User: I have an antibody Fv designed against ribose-5-phosphate isomerase A from Bacillota. How does it sit?

Target: MLCLKNGLEVLPTSDISHISIAFDGCDEVDEQFCALKSAGGIHTKEKLIAQMAEEYILLIDTTKLVQSLTFKHPVVLEVLEDAFSYVEKRIRELGGKVVARTSAAKDGMTISDNGHLLLDAYFQNVNDVIALETSLKGIAGVIETSLFTNVVTKIIISDDQDIKIMSKK

Starting design: VH: EVQLVESGGGLVQPGGSLRLSCAASGFTVRYFAMSWVRQAPGKGLEWVSLISLSGETYYADSVKGRFIISRDNSKNTLYLQMNSLRAEDTAVYYCARIEGPFSMDVWGQGTTVTVSS VL: DIQLTQSPSFLSASVGDRVTITCRASQGDKNFLAWYQQKPGKAPKLLIYGTDKLQSGVPSRFSGSGSGTEFKLTISSLQPEDFATYYCQQMSWDYGITFGQGTRLEIK

Co-folded model of the target and the binder:
């Protein structure tokens, strides 16, 4: 609606396979261009868009850039309901703690826009972020994680004084 | 709307047993870690037990081997079986729901257990 | 196991004062801290979760801060209804839960 009002064309995601540039935020991004996103619960669509994009650029303030991901925020997983107990077990075996996410929704469980469970997984010590994402995506019933390891191409960082641009080589 | 209601407290002799119940409404206990916390008269909060999403159980050292936490998902109810009760188990017992990041966002009103000869 | 020590154990203050309660953990790495308010005869009420996040329905005069082993609950302008006992709480990665011993806040 707003885009059409301002003369912009709106295309369904299902009708496209390539995007020149996409902008997004995150909860944390490290100097290896790995990002963690925890809010919103729409990371499946966000990661799809990031993979279609030639450039996927994070717009952040200085508080979001870290040397290495701290995991003070959870990794969010979109999960088939039938796999709930299995996914929880597998995450626990990886050293994680899972909680079911609640929202304003009744009866407790948060359901994604795609009709699947959203689980928050907290990790204490993560030595290899890429290996963690690979392991999580390998669990049957996990549709997608909010851990973005191979898609960020640029980080634009602002504070009150300066803008800094970091590009992945 | 979201509510926890404990029951089953009472007076019991040392060495006796008691089962506490915690009925949940407004959410499904199956999908949450749940905990029991107690408070002795005039004292602070003391964690007792936890049951995880997958049904694994954890206990404070002071109750390990004597108390059993469980849940019945079909009744949406959490239980605490208390065996070999001692005078120092005298307390108000609360059930609580755990939500990330690992805090107790919903508490019941508590049920009183008194262990006295 | 994590031990939580609160200071002070007892605090007397006037309406309008800024009040700070400290919680010190025996271990500091990546543990999440919560703060609870308990009024006499009532169940505890969650105020702060994740160290610094305000629970829904809690007045904005409450705030949490800290990192490592030291955490603080601050009430920016004390109100008469804030008379209560306050507890900090952490869950260890072994799923053990620890509460601080409590801080009783009385209003002068």
């Amino acid at each position: 609606m707003l885009c059409l009002k301002n003369g912009l064309e709106v295309l369904p995601t299902s009708d496209i396979s390539h995007i020149s540039i996409a902008f997004d935020g995150c909860d944390e991004v490290d100097e290896q261009f790995c990002a963690l996103k925890s809010a919103g619960g729409i990371h499946t669509k966000e990661k799809l868009i990031a993979q279609m994009a030639e450039e996927y650029i994070l717009l952040i303030d200085t508080t979001k850039l870290v040397q290495s991901l701290t995991f003070k925020h959870p990794v969010v997983l979109e999960v088939l309901e039938d796999a709930f107990s299995y996914v929880e077990k597998r995450i626990r075996e990886l050293g994680g703690k899972v909680v079911a996410r609640t929202s304003a929704a009744k009866d407790g469980m948060t359901i994604s826009d795609n009709g699947h469970l959203l689980l928050d997984a907290y990790f204490q010590n993560v030595n290899d972020v890429i290996a963690l994402e690979t392991s999580l995506k390998g669990i049957a019933g996990v549709i997608e994680t909010s851990l973005f390891t191979n898609v960020v191409t640029k980080i634009i960082i602002s504070d009150d004084q300066d803008i800094k641009i970091m590009s992945k080589k | 709307e979201v509510q926890l209601v404990e029951s089953g407290g009472g007076l019991v002799q040392p060495g006796g047993s008691l089962r506490l119940s915690c009925a949940a409404s407004g959410f499904t206990v199956r999908y949450f870690a749940m905990s029991w916390v107690r408070q002795a008269p005039g004292k602070g909060l003391e964690w007792v037990s936890l049951i995880s999403l997958s049904g694994e159980t954890y206990y404070a050292d002071s109750v390990k081997g004597r108390f059993i936490i469980s849940r019945d998902n079909s009744k949406n109810t959490l239980y605490l079986q208390m065996n070999s009760l001692r005078a120092e188990d005298t307390a108000v017992y609360y059930c609580a729901r755990i939500e990330g990041p690992f805090s107790m966002d919903v508490w019941g009103q508590g049920t009183t257990v008194t262990v006295s000869s | 196991d994590i031990q939580l020590t609160q200071s002070p154990s007892f605090l007397s203050a006037s309406v309008g004062d800024r009040v700070t309660i400290t919680c010190r953990a025996s271990q500091g790495d990546k543990n999440f801290l919560a703060w609870y308010q308990q009024k006499p005869g009532k169940a505890p009420k969650l105020l702060i979760y994740g160290t610094d996040k305000l629970q829904s329905g809690v007045p904005s005069r409450f705030s949490g801060s800290g990192s490592g082993t030291e955490f603080k609950l601050t009430i920016s302008s004390l109100q008469p209804e804030d008379f209560a006992t306050y507890y900090c709480q952490q869950m260890s990665w072994d799923y053990g839960i620890t509460f601080g011993q409590g801080t009783r806040l009385e209003i002068k």

Advisor: Every structure and binding effect here is a computational prediction, not a measurement. Numbering is sequential along each chain; residues without a chain label are the target's.

Heavy-chain Tyr31 and Leu53 lie against Phe84 on a target helix. Heavy-chain Tyr31 also hydrogen-bonds to Glu81, and heavy-chain Ser54 to Glu88 and Arg92. Heavy-chain Phe102 and light-chain Trp93 cover Lys97 and Tyr122 on the target's strands. This design is our first reference.

User: What does light-chain N31R do?

Advisor: It is predicted to improve binding, and the variant becomes the reference. The asparagine makes no lasting contact, whereas arginine hydrogen-bonds to the backbone of Phe71 and Phe123 and lies along Lys72. Its length probably brings that backbone within reach.

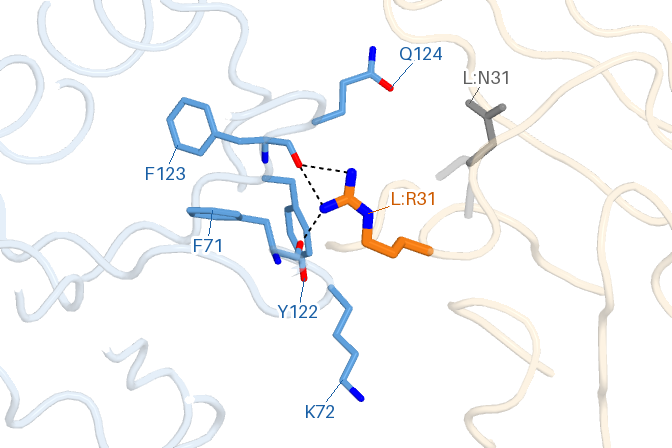
Light-chain N31R near Phe71, Lys72 and Phe123, with the old binder overlaid on the new pose, the old side chain gray, the new orange and target residues blue. These views use one predicted model apiece and draw its polar contacts as dashes; only those that persist from model to model count as bonds in the text.

User: And heavy-chain R30M, Y31F, S54I and G100R?

Advisor: This variant ranks far lower and cannot be placed reliably on the target. It removes the hydroxyls that bond to Glu81, Glu88 and Arg92 and adds bulk near Val99, but the cause cannot be singled out.

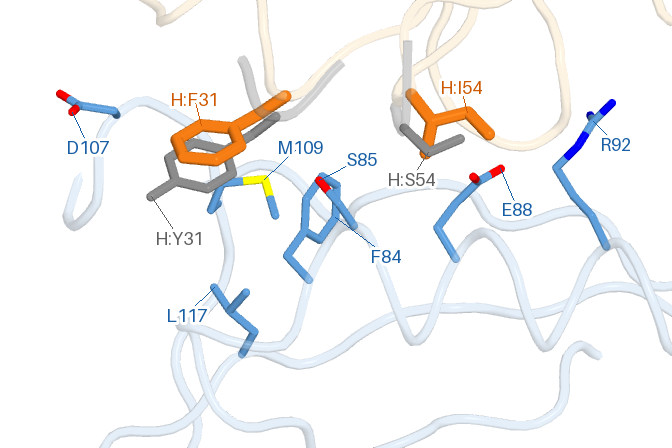
Heavy-chain Y31F and S54I with Phe84, Glu88 and Arg92.

User: What about heavy-chain S52P with light-chain F32Y and S92G?

Advisor: Together they are expected to hurt. The proline only grazes Glu88, the tyrosine meets Tyr122 as the phenylalanine did, and the glycine gains a backbone hydrogen bond to Lys97. These contacts don't explain the decline.

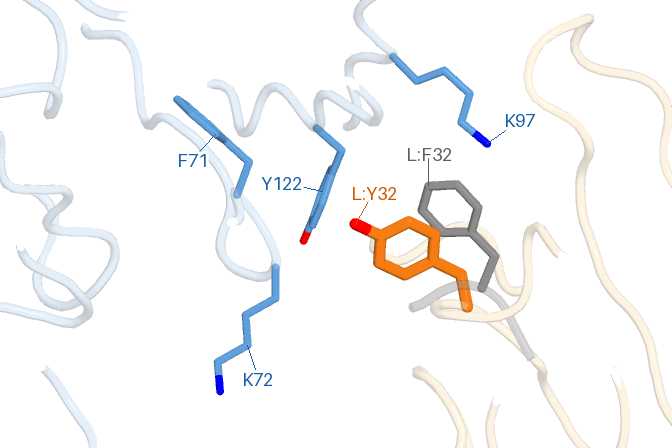
Light-chain F32Y with Lys72 and Tyr122.

User: Heavy-chain F32I, L53Y and F102I?

Advisor: They are predicted to impair binding severely, leaving no trustworthy pose. The original phenylalanines rest against Thr102 and against Lys97, Val99 and Tyr122, while the leucine fits beside Phe84 and Glu88. Reshaping these hydrophobic side chains together probably spoils the fit.

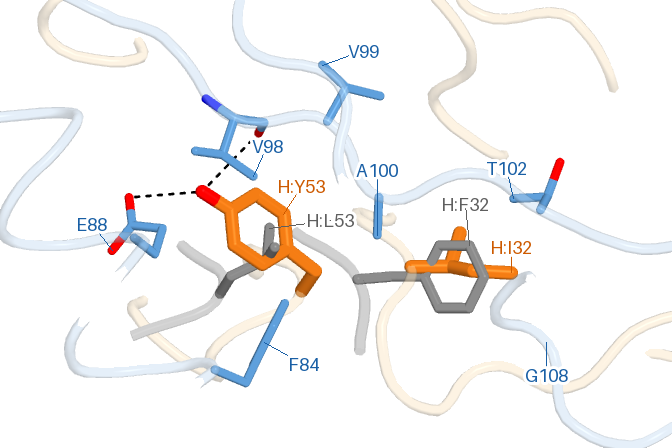
Heavy-chain L53Y and F32I with Phe84, Glu88 and Thr102.

User: How about heavy-chain S52T and E56A with light-chain I97Y?

Advisor: This variant outperforms the reference in silico and replaces it. The threonine hydrogen-bonds to Glu88, which the serine did not hold. The alanine gives up most contact with Arg92, and light-chain position 97 stays off the target. Heavy-chain Phe32 also gains Ala100 and Met109. The new bond may contribute, though it isn't isolated.

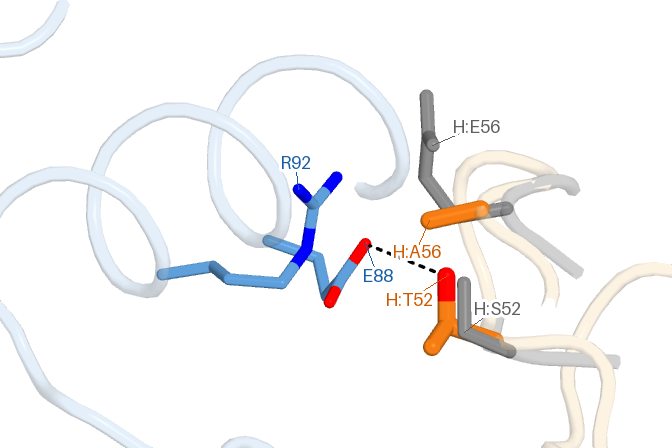
Heavy-chain S52T and E56A with Glu88 and Arg92.

User: Light-chain R31I, W93E and Y95D?

Advisor: The result is expected to be a weaker binder. Isoleucine loses the arginine's backbone bonds, glutamate loses the tryptophan's hold on Lys97 and Tyr122 through Gln124, and the pose shifts. Aspartate forms a salt bridge with Lys97, apparently too little compensation.

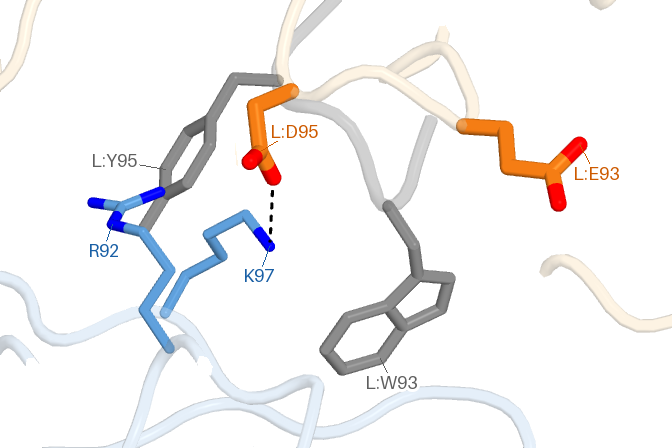
Light-chain W93E and Y95D with Arg92 and Lys97, the old binder overlaid on the new pose.

User: What happens with heavy-chain T28R, A33N and P101G?

Advisor: They rank higher, giving a new reference. The arginine loses the threonine's contact with Asp107, but the asparagine adds a hydrogen bond to Val98's backbone. The glycine trades proline's packing against Tyr122 for a backbone hydrogen bond, plausibly because it has the NH that proline lacks.

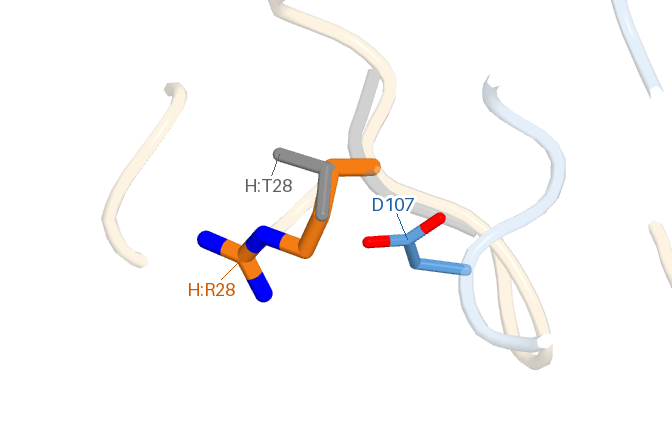
Heavy-chain T28R with Asp107.

User: Heavy-chain Y31F and Y58F with light-chain T51A?

Advisor: Predicted binding is about the same, so the reference stays. Heavy-chain Phe31 loses the hydrogen bond to Glu81 but still nestles against Glu81, Phe84, Met109 and Leu117, suggesting that the ring matters more than the hydroxyl. The other positions have little or no target contact.

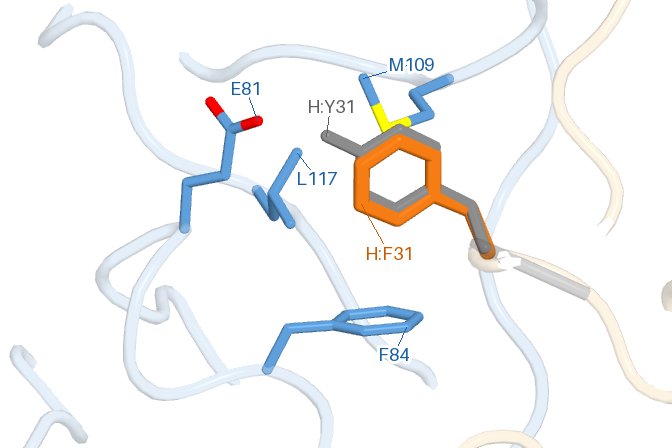
Heavy-chain Y31F with Glu81, Phe84, Met109 and Leu117.

User: And heavy-chain Y58F and D105A with light-chain K30A and K53N?

Advisor: These are expected to help, and all enter the reference. Heavy-chain position 58 still just brushes Arg92, and the others stay off the target. Elsewhere, heavy-chain Arg28 and Tyr31 gain contact with Asp107, while heavy-chain Glu99 loses its hydrogen bonds to Thr102. The benefit may be indirect.

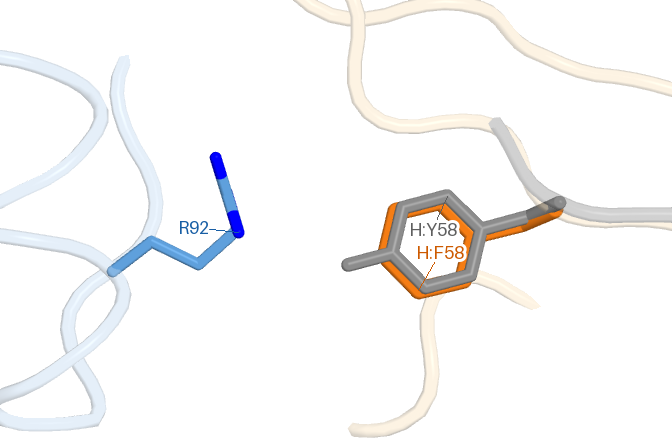
Heavy-chain Y58F with Arg92.

User: Heavy-chain L53A with light-chain R31Y and Y95I?

Advisor: The variant underperforms by a wide margin in silico. Alanine keeps Phe84 but loses Glu88, as does neighbouring heavy-chain Thr52. The new tyrosine bonds to Phe71's backbone but not Phe123's, and isoleucine keeps Lys97 but loses Arg92. The losses probably add up.

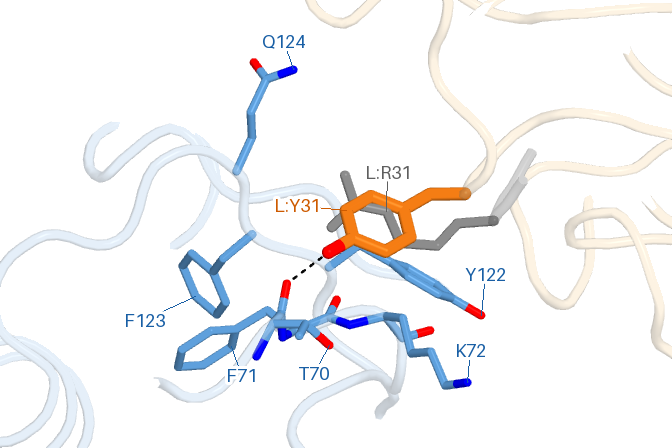
Light-chain R31Y with Phe71, Lys72 and Phe123.

User: What of heavy-chain L53R and S54D with light-chain W93E and Y95S?

Advisor: They rank lower. The arginine, aspartate and glutamate form salt bridges with Glu88, Arg92 and Lys97, respectively. However, heavy-chain Ser54's bonds to Glu88 disappear, along with most of the surface the light-chain rings covered. Exposed charge pairs compete with water and seem a poor exchange here.

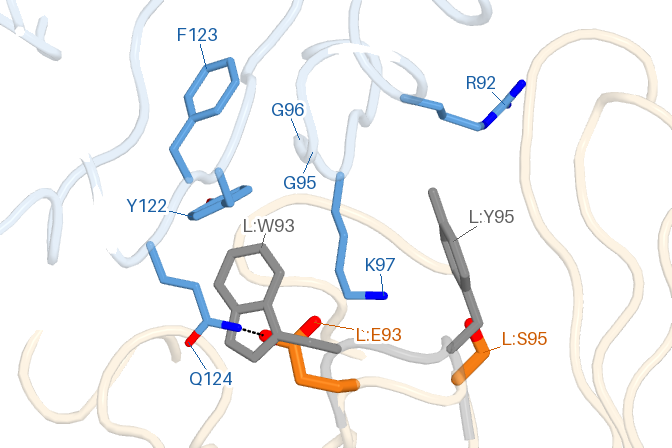
Light-chain W93E and Y95S with Arg92, Lys97, Tyr122 and Gln124.

User: Heavy-chain I98Q alone?

Advisor: It is predicted to impair binding. The isoleucine only skims Val99 and the glutamine makes no lasting contact, while heavy-chain Tyr31 loses Asp107. With so little direct contact, the isoleucine may serve to support the binder's loops.

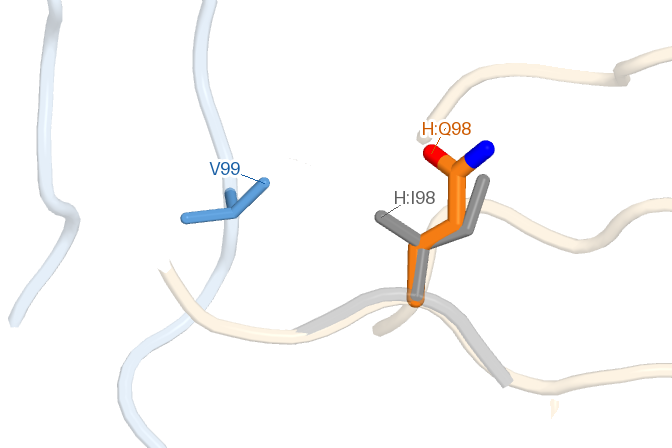
Heavy-chain I98Q with Val99.

User: Heavy-chain R28N, G55S and M104L with light-chain D94S?

Advisor: The variant ranks about level, and the reference stays. Asparagine preserves the arginine's contact with Asp107, including a bond between backbones that needs no particular side chain. The other positions contribute little or no contact.

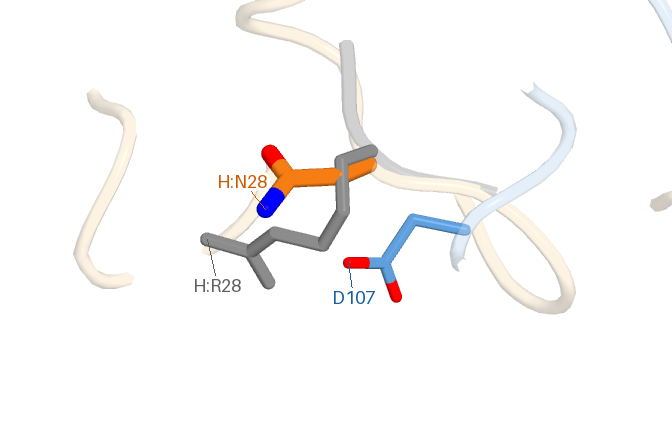
Heavy-chain R28N with Asp107.

User: And heavy-chain R28T and N33D with light-chain D52S and D94S?

Advisor: Expect a much weaker binder. The threonine only grazes Asp107, the aspartate loses the bond to Val98, and heavy-chain Gly101 loses its bond to Tyr122. Neither light-chain position has much contact. N33D is a suspect, since aspartate lacks asparagine's hydrogen-bond donor, but it isn't tested alone.

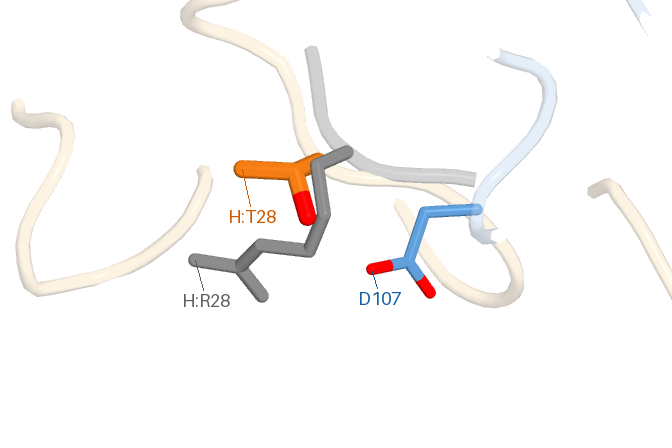
Heavy-chain R28T with Asp107.

User: Heavy-chain M104L with light-chain T51A and G96T?

Advisor: No real change is predicted, so they aren't kept. None engages the target before or after, and light-chain Trp93 gains a hydrogen bond to Gln124 without evident benefit.

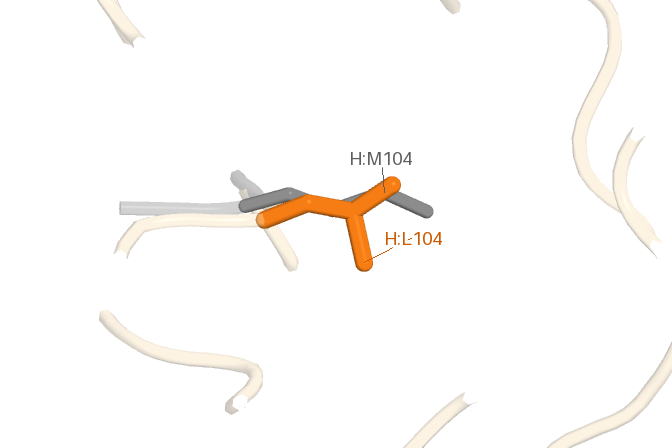
Heavy-chain M104L, with no target residue close enough to draw.

User: How about heavy-chain Y31R, N33S, T52A and L53N?

Advisor: They are expected to hurt greatly. Arginine forms a salt bridge with Glu81 but loses the ring's contact with Phe84. Serine drops the bond to Val98, and alanine the bond to Glu88. Asparagine keeps the leucine's partners and adds a backbone bond to Ser85, though a polar group probably suits Phe84 less well.

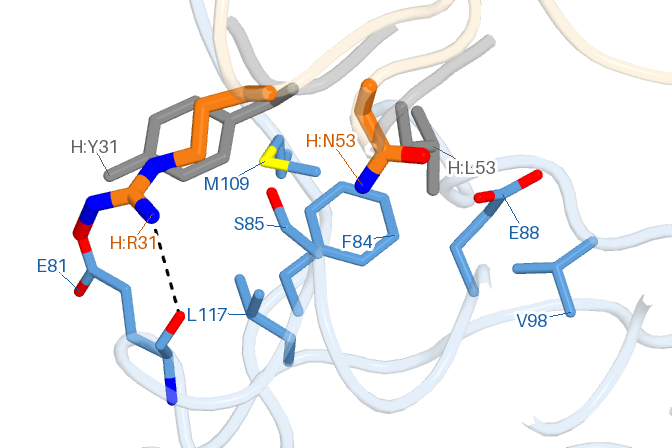
Heavy-chain Y31R and L53N with Glu81, Phe84 and Glu88.

User: Light-chain D52S alone?

Advisor: It ranks about the same, leaving the reference in place. Neither side chain engages the target. This suggests it did not drive the large drop in the variant containing heavy-chain N33D.

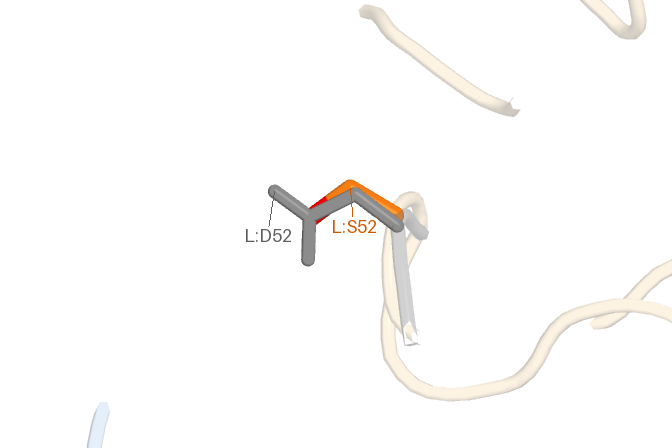
Light-chain D52S, with no target residue close enough to draw.

User: Which design is best overall, and what does this target want?

Advisor: The best carries heavy-chain T28R, A33N, S52T, E56A, Y58F, P101G and D105A, with light-chain K30A, N31R, K53N and I97Y. It ranks far higher than the start, and its interface is predicted with confidence.

Final design: VH: EVQLVESGGGLVQPGGSLRLSCAASGFRVRYFNMSWVRQAPGKGLEWVSLITLSGATFYADSVKGRFIISRDNSKNTLYLQMNSLRAEDTAVYYCARIEGGFSMAVWGQGTTVTVSS VL: DIQLTQSPSFLSASVGDRVTITCRASQGDARFLAWYQQKPGKAPKLLIYGTDNLQSGVPSRFSGSGSGTEFKLTISSLQPEDFATYYCQQMSWDYGYTFGQGTRLEIK

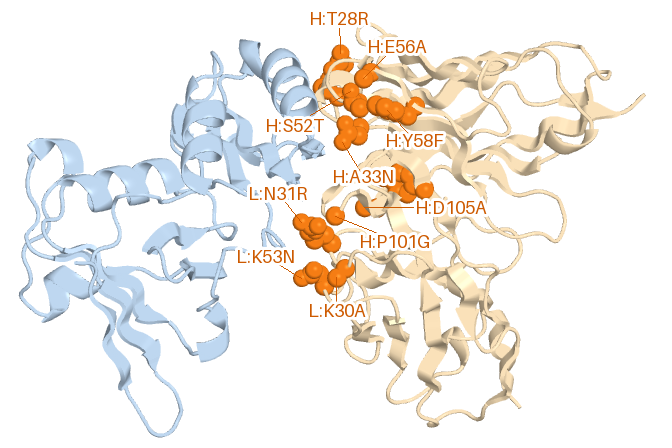
The whole final complex, with the target pale blue, the binder pale orange and side chains that differ from the start as orange spheres.

The predictions favor broad hydrophobic coverage: an aromatic ring at heavy-chain 31 and leucine at heavy-chain 53 against Phe84, heavy-chain Phe32 against Thr102 and Met109, and heavy-chain Phe102 with light-chain Trp93 and Tyr95 around Lys97.

They also favor well-placed hydrogen bonds: light-chain Arg31 to the backbone of Phe71 and Phe123, heavy-chain Asn33 to Val98, heavy-chain Gly101 to Tyr122, and the small hydroxyl side chains of heavy-chain Thr52 and Ser54 to Glu88. Only light-chain Arg31's benefit is isolated; the others are inferred from combined substitutions.

The modelled results argue against trading interface rings for salt bridges, reshaping several hydrophobic contacts at once, or replacing heavy-chain Ile98 with a polar residue such as glutamine.